The target was phosphoribosylaminoimidazole-succinocarboxamide synthase from Synechococcus sp., an enzyme of purine biosynthesis.

Target sequence: MPFSPQELLYEGKAKRIYRTADPRVYLCQYKDDATAFNAQKRGSIAGKGEVNCTVSSHVFAYLAQQGIPNHFLAQTGPTEMQVRALHILPLEVVVRNRTAGSLCKRLGLEQGLPIQPPLVEFYYKNDALGDPLVTPDHIRLLQLATPEQVERLGSLALAINNHLQAFWRSCRLELVDFKLEFGLDEKGEILLADEISPDTCRLWDRGGSEPRVLDKDLFRFDLGDPVAGYQEVLQRVLQAVGSQFLL

The site spanned a helical face around target H58, a strand running from L73 to G77, and residues near both termini, with charged R24, E50 and K187 nearby. The binder was a 66-residue minibinder that presented two helices and their connecting loop.

Starting binder: DPGETEAERQRRIRRYRLLILSLRLHIRTLRAIRRRSSDPEFYAAVIAYFREVLREKIRKLREALA

In silico complex, binder last:
């Protein structure tokens, strides 16, 4: 079997990464484990791994159709995704369309205010340092990516934001902000990696009298039933994909 | 499966149906990527493998429905 799983390469908070028989392909296994606040809050959300694997699979396929290069190859099980093996850049790229999360506390902003144009932020992926916010000059100082790569990451993140806003709107959800990770292929080309899911996106339903949170903030702040919330996002994604498939 | 409850069987059927839907859509996307790729032989091998996975999941769904 050319893509059968082999040794475990890495186990993170949300996923396990395995080599396959082909060195160009990895297997991502999604977990139900949930953590927040630098692992100070821990739990399990039944079915989260299946939701995030399935949602990410459909989002990556959509982004590929829109011309966004990414690591996704296929979903091969309920919690299993096969992806291209990449050299992951030690950066998180965040795009914000409304004020929320740490931005509000850091800058003294009220939550929920529109941001025009969208805000792009970079964070250094380093658990020991608490994933600090970094500027392009810090990225150059630390040699995390070249200035050209940083410029491409920024422009890619904004293009992805445009497509994701359209995708989540088709699910009747507003994309508040999200986190991206990128890797390099063997030719040095930048590809989108990691996952696009309720764990990496803030998703609000603003169709009623009060906004509803349908993302990992349900777990972070005990705002409702995270099992039901993740399942609702899955159902909306499947409905949107089914409509687009028939068109 | 003689040890499986009806609820467990229905969850397994739903999982196979969702996975079959995903694989069909993803194989279409991979064919489009292959047409533009500088490495079409890699994507041909990937597509061939996932077509095998798709056939296996369809067979498993048929067994679960029987």
């Amino acid at each position: 079997m050319p893509f059968s799983p082999q040794e475990l390469l890495y186990e993170g908070k949300a996923k396990r990464i395995y080599r396959t028989a082909d060195p160009r392909v990895y297997l991502c296994q999604y977990k139900d484990d949930a953590t927040a606040f630098n692992a100070q809050k821990r739990g399990s959300i039944a079915g989260k791994g299946e939701v995030n694997c399935t949602v990410s699979s459909h989002v990556f396929a959509y982004l590929a159709q829109q011309g966004i290069p990414n690591h996704f190859l296929a979903q091969t099980g309920p919690t299993e995704m096969q992806v291209r093996a990449l050299h992951i850049l030690p950066l998180e790229v965040v795009v914000r369309n409304r004020t929320a999360g740490s931005l509000c506390k850091r800058l003294g902003l009220e939550q929920g205010l529109p941001i025009q144009p969208p805000l792009v932020e970079f964070y250094y992926k380093n658990d020991a340092l608490g994933d600090p916010l970094v500027t392009p000059d810090h990225i150059r100082l630390l040699q995390l990516a070249t200035p050209e790569q940083v410029e491409r990451l920024g422009s890619l993140a904004l293009a992805i934001n445009n497509h994701l806003q359209a995708f989540w709107r088709s699910c009747r959800l507003e994309l508040v902000d999200f986190k991206l990770e990128f890797g390099l292929d063997e030719k040095g080309e930048i590809l989108l990696a990691d996952e696009i899911s309720p764990d990496t996106c803030r998703l609000w339903d603003r169709g009623g009298s009060e906004p509803r949170v349908l993302d990992k903030d349900l777990f972070r702040f005990d705002l409702g039933d995270p099992v039901a919330g993740y399942q609702e996002v899955l159902q909306r994604v499947l409905q949107a994909v089914g409509s687009q498939f028939l068109l | 499966d003689p040890g499986e409850t009806e609820a467990e069987r229905q969850r397994r059927i739903r999982r196979y149906r969702l996975l079959i839907l995903s694989l069909r859509l993803h194989i279409r996307t991979l064919r489009a990527i292959r047409r533009r790729s500088s490495d079409p032989e890699f994507y041909a091998a990937v597509i061939a493998y996932f077509r095998e996975v798709l056939r296996e999941k369809i067979r498993k769904l048929r067994e679960a429905l029987a």

Every binding outcome here was computed from a predicted structure, and nothing was measured.

## Mutant 1: H26F/V46F

Scoring of H26F/V46F placed its predicted binding below that of the starting design, which remained the incumbent. On binder helix 1, F26 kept the histidine's contact with target F72 and added S57, H58 and A61. On helix 2, F46 reached target V25 and Q82 as well as F3 and L73. However, the binder shifted, and its R15 lost a salt bridge to target E50, suggesting that the added bulk did not fit the original pose.

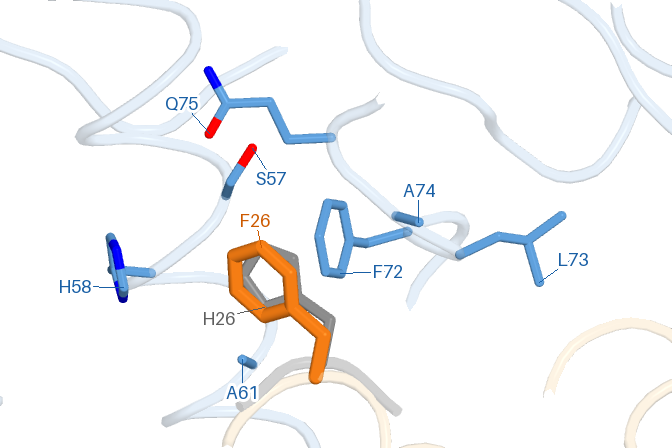
H26F beside target S57, H58, A61 and F72, with the old side chain gray, the new one orange and target residues blue. The close-ups each come from a single predicted structure, whose polar contacts are dashed; the text follows the consensus of the predictions, so the two can differ.

## Mutant 2: F50T

With F50T, modelled binding appeared enhanced, and this mutant became the incumbent. The phenylalanine on helix 2 had lain against target L73, A74, T76 and Q82, whereas threonine only grazed A74. Binder V53 now met target T76, and binder T29 met target A61. Removing the ring may have let both helices settle more closely.

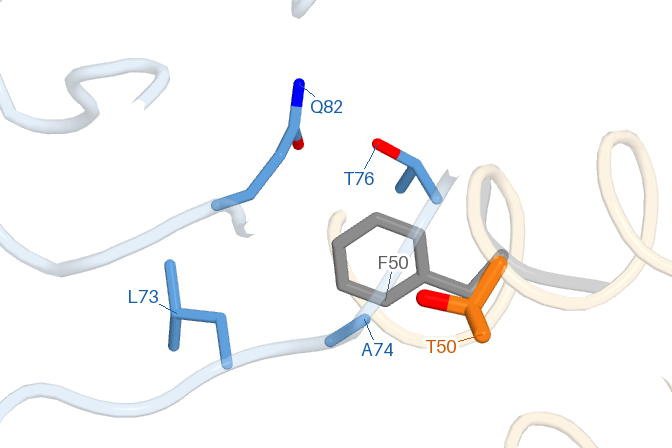
F50T beside target L73, A74, T76 and Q82.

## Mutant 3: H26F/V46F with T50

Next to the incumbent, H26F/V46F was now predicted to bind better, and both substitutions were kept. Binder position 26 gave up a hydrogen bond to the target Q75 backbone but covered S57, H58, A61, F72 and Q75. Binder F46 extended the valine's reach to target V25, A74 and Q82.

Only position 50 distinguished this design from mutant 1. Phenylalanines at binder positions 46 and 50 each contacted target L73 and Q82, so the two rings had probably competed for room.

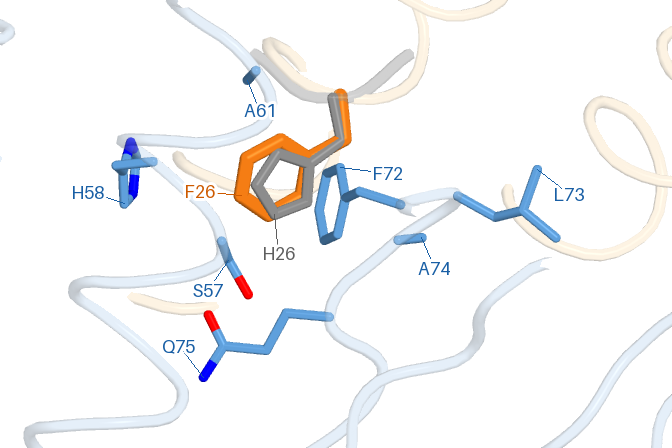
H26F among target S57, H58, A61, F72 and Q75.

## Mutant 4: R17L/L19A

The prediction placed R17L/L19A level with the incumbent, which was retained. On helix 1, R17 had touched target L247, and L19 had covered target Q75, T76 and G77. Neither replacement held a steady contact, so those interactions seemed dispensable.

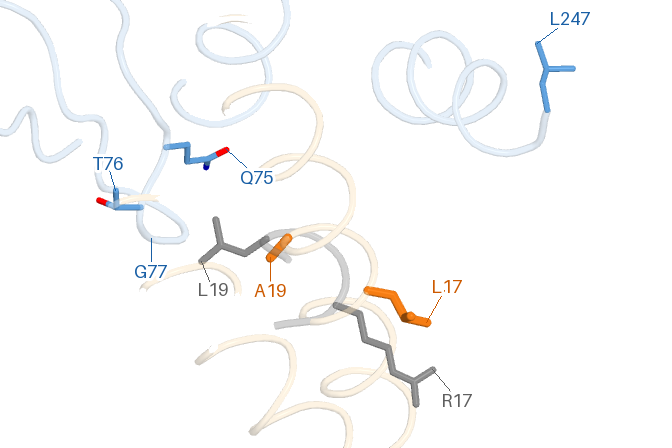
R17L and L19A with target Q75, T76, G77 and L247.

## Mutant 5: L18R/T29V

In the presence of L18R/T29V, predicted binding was slightly enhanced, and both helix 1 substitutions were carried forward. Binder R18 preserved the leucine's contact with target L238 and hydrogen-bonded to the F245 backbone, as suits a long aliphatic chain with a polar tip. Binder V29 rested against target Q65, to which threonine had hydrogen-bonded. Neither substitution could be credited alone.

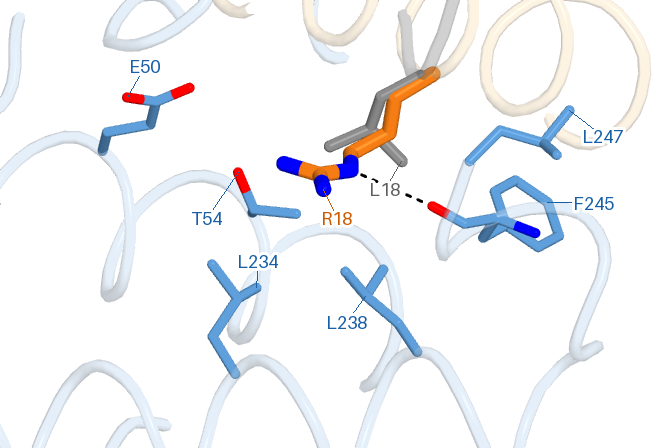
L18R near target E50, L238 and F245.

## Mutant 6: R18H/F26R

Compared with the incumbent, R18H/F26R was expected to bind worse and was dropped. Binder H18 touched target F245 but lost the backbone bond and the L238 contact. Binder R26 left target S57, H58 and A61 and bonded to the backbone of F72 and L73. Binder S22 also lost its hydrogen bond to target H58. The new polar contacts apparently did not repay these losses.

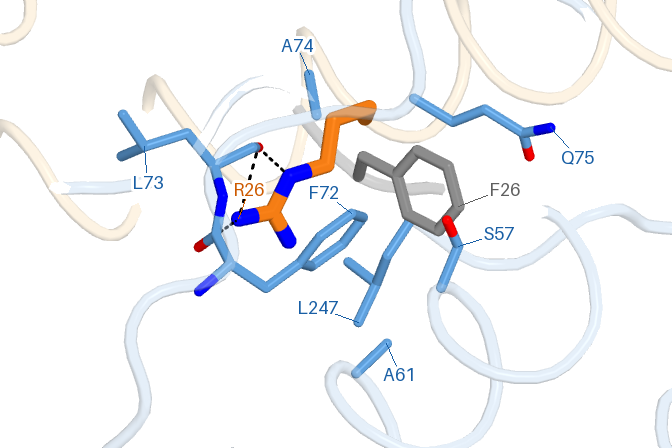
F26R with target A61, F72, L73, A74 and L247.

## Mutant 7: R36K

R36K ranked level with the incumbent in predicted binding and was not adopted. The arginine at the end of helix 1 had only brushed target A64, and lysine found no lasting partner. Keeping the charge at so peripheral a position probably changed little.

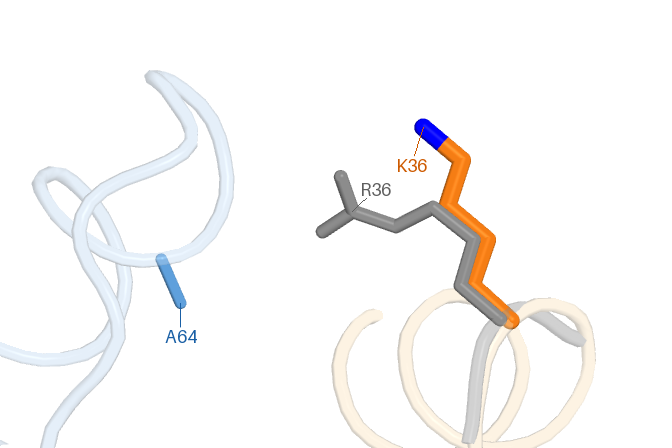
R36K near target A64.

## Mutant 8: S22H/T50K

With S22H/T50K, modelled binding was greatly diminished, and the incumbent stood. Binder S22 had hydrogen-bonded to target H58, whereas the larger histidine engaged the backbone of target F245, L246 and L247. Binder K50 bonded to target Q82, replacing threonine's light touch on A74. The binder moved, breaking its R15 salt bridge to target E50. One or both positions may need a small side chain.

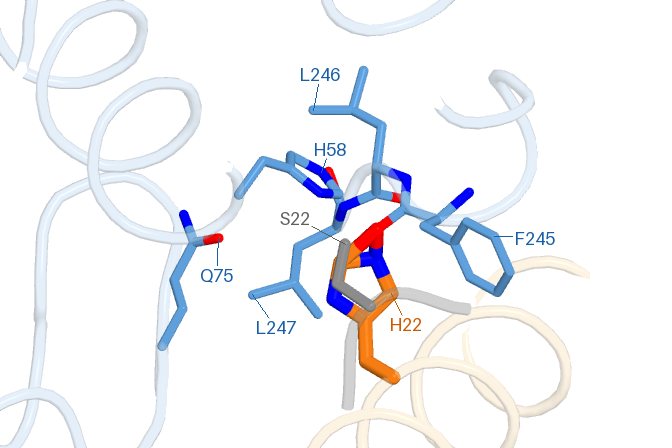
S22H with target H58, F245, L246 and L247.

## Mutant 9: D39H/K57Q

Next to the incumbent, D39H/K57Q was predicted to bind far worse and was discarded. In the binder loop, D39 had formed a salt bridge with target R24, while histidine merely skimmed E186 and K187. Neighbouring binder S38 lost its hydrogen bond to target K187. On helix 2, K57Q removed only a faint contact with target T76, making the loop change the likelier cause, though it was not isolated.

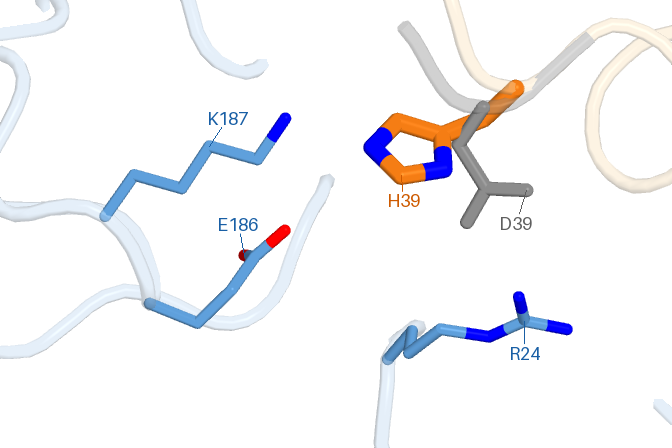
D39H near target R24, E186 and K187.

## Mutant 10: S38Y/Y49E

Scoring put S38Y/Y49E far below the incumbent in predicted binding, so it was not kept. In the loop, Y38 traded serine's hydrogen bond with target K187 for one with E186. On helix 2, E49 still bonded to target Q82 and touched T76, but lacked the tyrosine's contacts with M1 and F3, nonpolar residues poorly suited to a carboxylate. The binder also changed position, and either substitution could have been responsible.

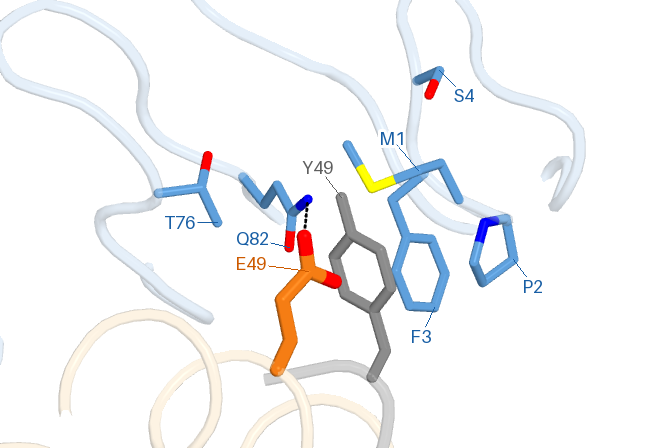
Y49E with target M1, F3, T76 and Q82.

## Mutant 11: R15F/F26Q

In the presence of R15F/F26Q, computed binding appeared diminished, leaving the incumbent in place. On helix 1, F15 lay against target G77 and P78 but could not replace the salt bridge to E50. Binder Q26 bonded to the target L73 backbone and still touched F72, while giving up S57, H58, A61 and Q75. The costs of lost charge pairing and lost packing could not be separated here.

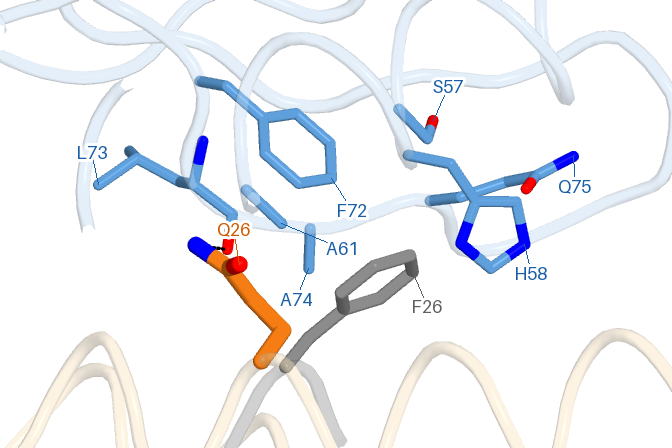
F26Q beside target H58, A61, F72 and L73.

## Mutant 12: G3D/F26H

Relative to the incumbent, G3D/F26H was predicted to bind worse and was set aside. Binder position 3 had no stable target contact before or after. The restored binder H26 bonded to the target Q75 backbone but no longer covered S57, H58 and A61. That loss was the more plausible cause, although an indirect effect of G3D remained possible.

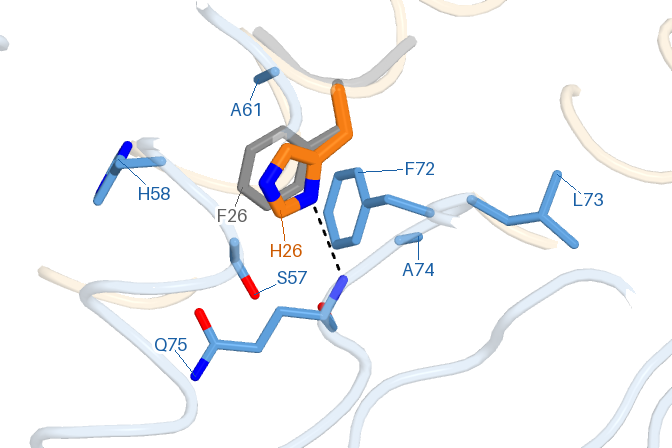
F26H beside target S57, H58, A61, F72 and Q75.

## Mutant 13: R18W/F46A

The calculation placed R18W/F46A level with the incumbent, which was retained. Binder W18 leaned on target L238 and F245 without arginine's backbone bond. Binder A46 kept only target F3, leaving V25, L73, A74 and Q82. The tryptophan, or new contacts such as binder L25 with target Q244, may have compensated, but the contacts did not clearly explain this tolerance.

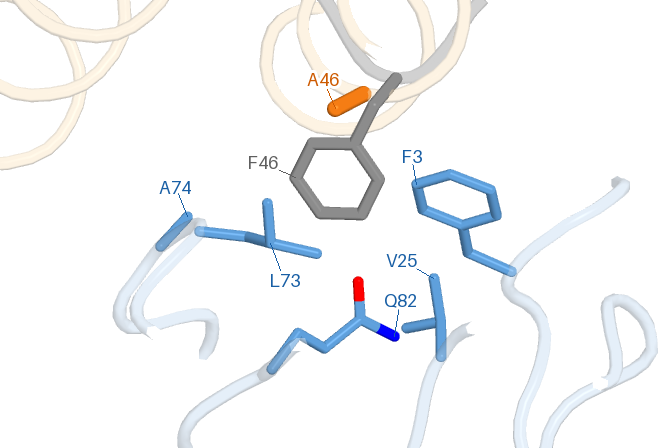
F46A with target F3, V25, L73, A74 and Q82.

## Mutant 14: F26Q/F46M

With F26Q/F46M, predicted binding appeared unaffected, and the incumbent stayed. Binder Q26 again exchanged the ring's broad packing for a bond to the target L73 backbone. Flexible, nonpolar M46 retained target F3, V25 and L73, and binder R18 gained a salt bridge to target E50. Since glutamine was tolerated here, the decline in mutant 11 may have owed more to R15F.

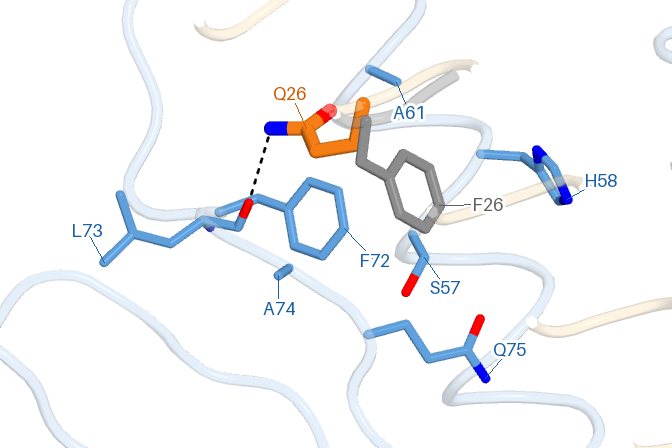
F26Q among target H58, F72, L73 and Q75.

## The resulting design

The best design was mutant 5, carrying L18R/H26F/T29V/V46F/F50T. Its predicted binding was far better than that of the starting design, and its interface was modelled with confidence.

Final binder: DPGETEAERQRRIRRYRRLILSLRLFIRVLRAIRRRSSDPEFYAAFIAYTREVLREKIRKLREALA

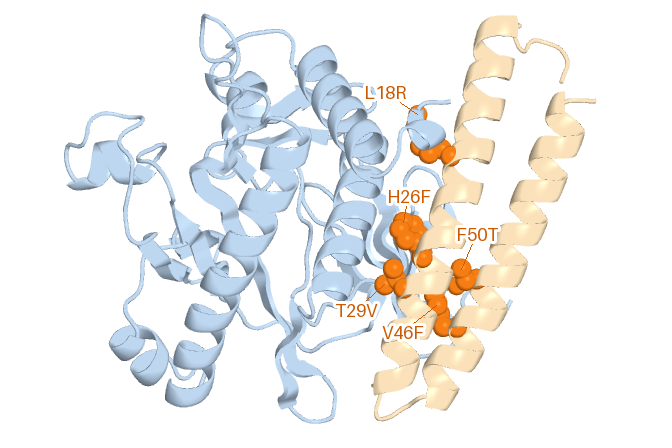
The final complex, with the target pale blue, the binder pale orange and the substituted side chains as orange spheres.

## What the target wanted

The predictions favored a nonpolar centre with room to settle. Phenylalanine at binder position 26 spanned target H58, A61 and F72. Mutants with arginine or histidine there fared worse, while glutamine was tolerated in one pairing. Position 46, facing target F3, accepted phenylalanine, methionine or alanine, each alongside another substitution. Small threonine at position 50 gave the only improvement traced to a single substitution, and phenylalanines at 26, 46 and 50 together were disfavored.

Around that centre, the predictions favored keeping binder R15 opposite target E50, binder D39 opposite target R24, and binder Y49 against target M1 and F3. They also favored small hydrogen-bonding serines at binder positions 22 and 38, facing target H58 and K187. Removing those charges, enlarging those serines or making position 49 acidic looked best avoided, although each was tested only within a pair. Binder positions 17, 19 and 36 appeared more forgiving.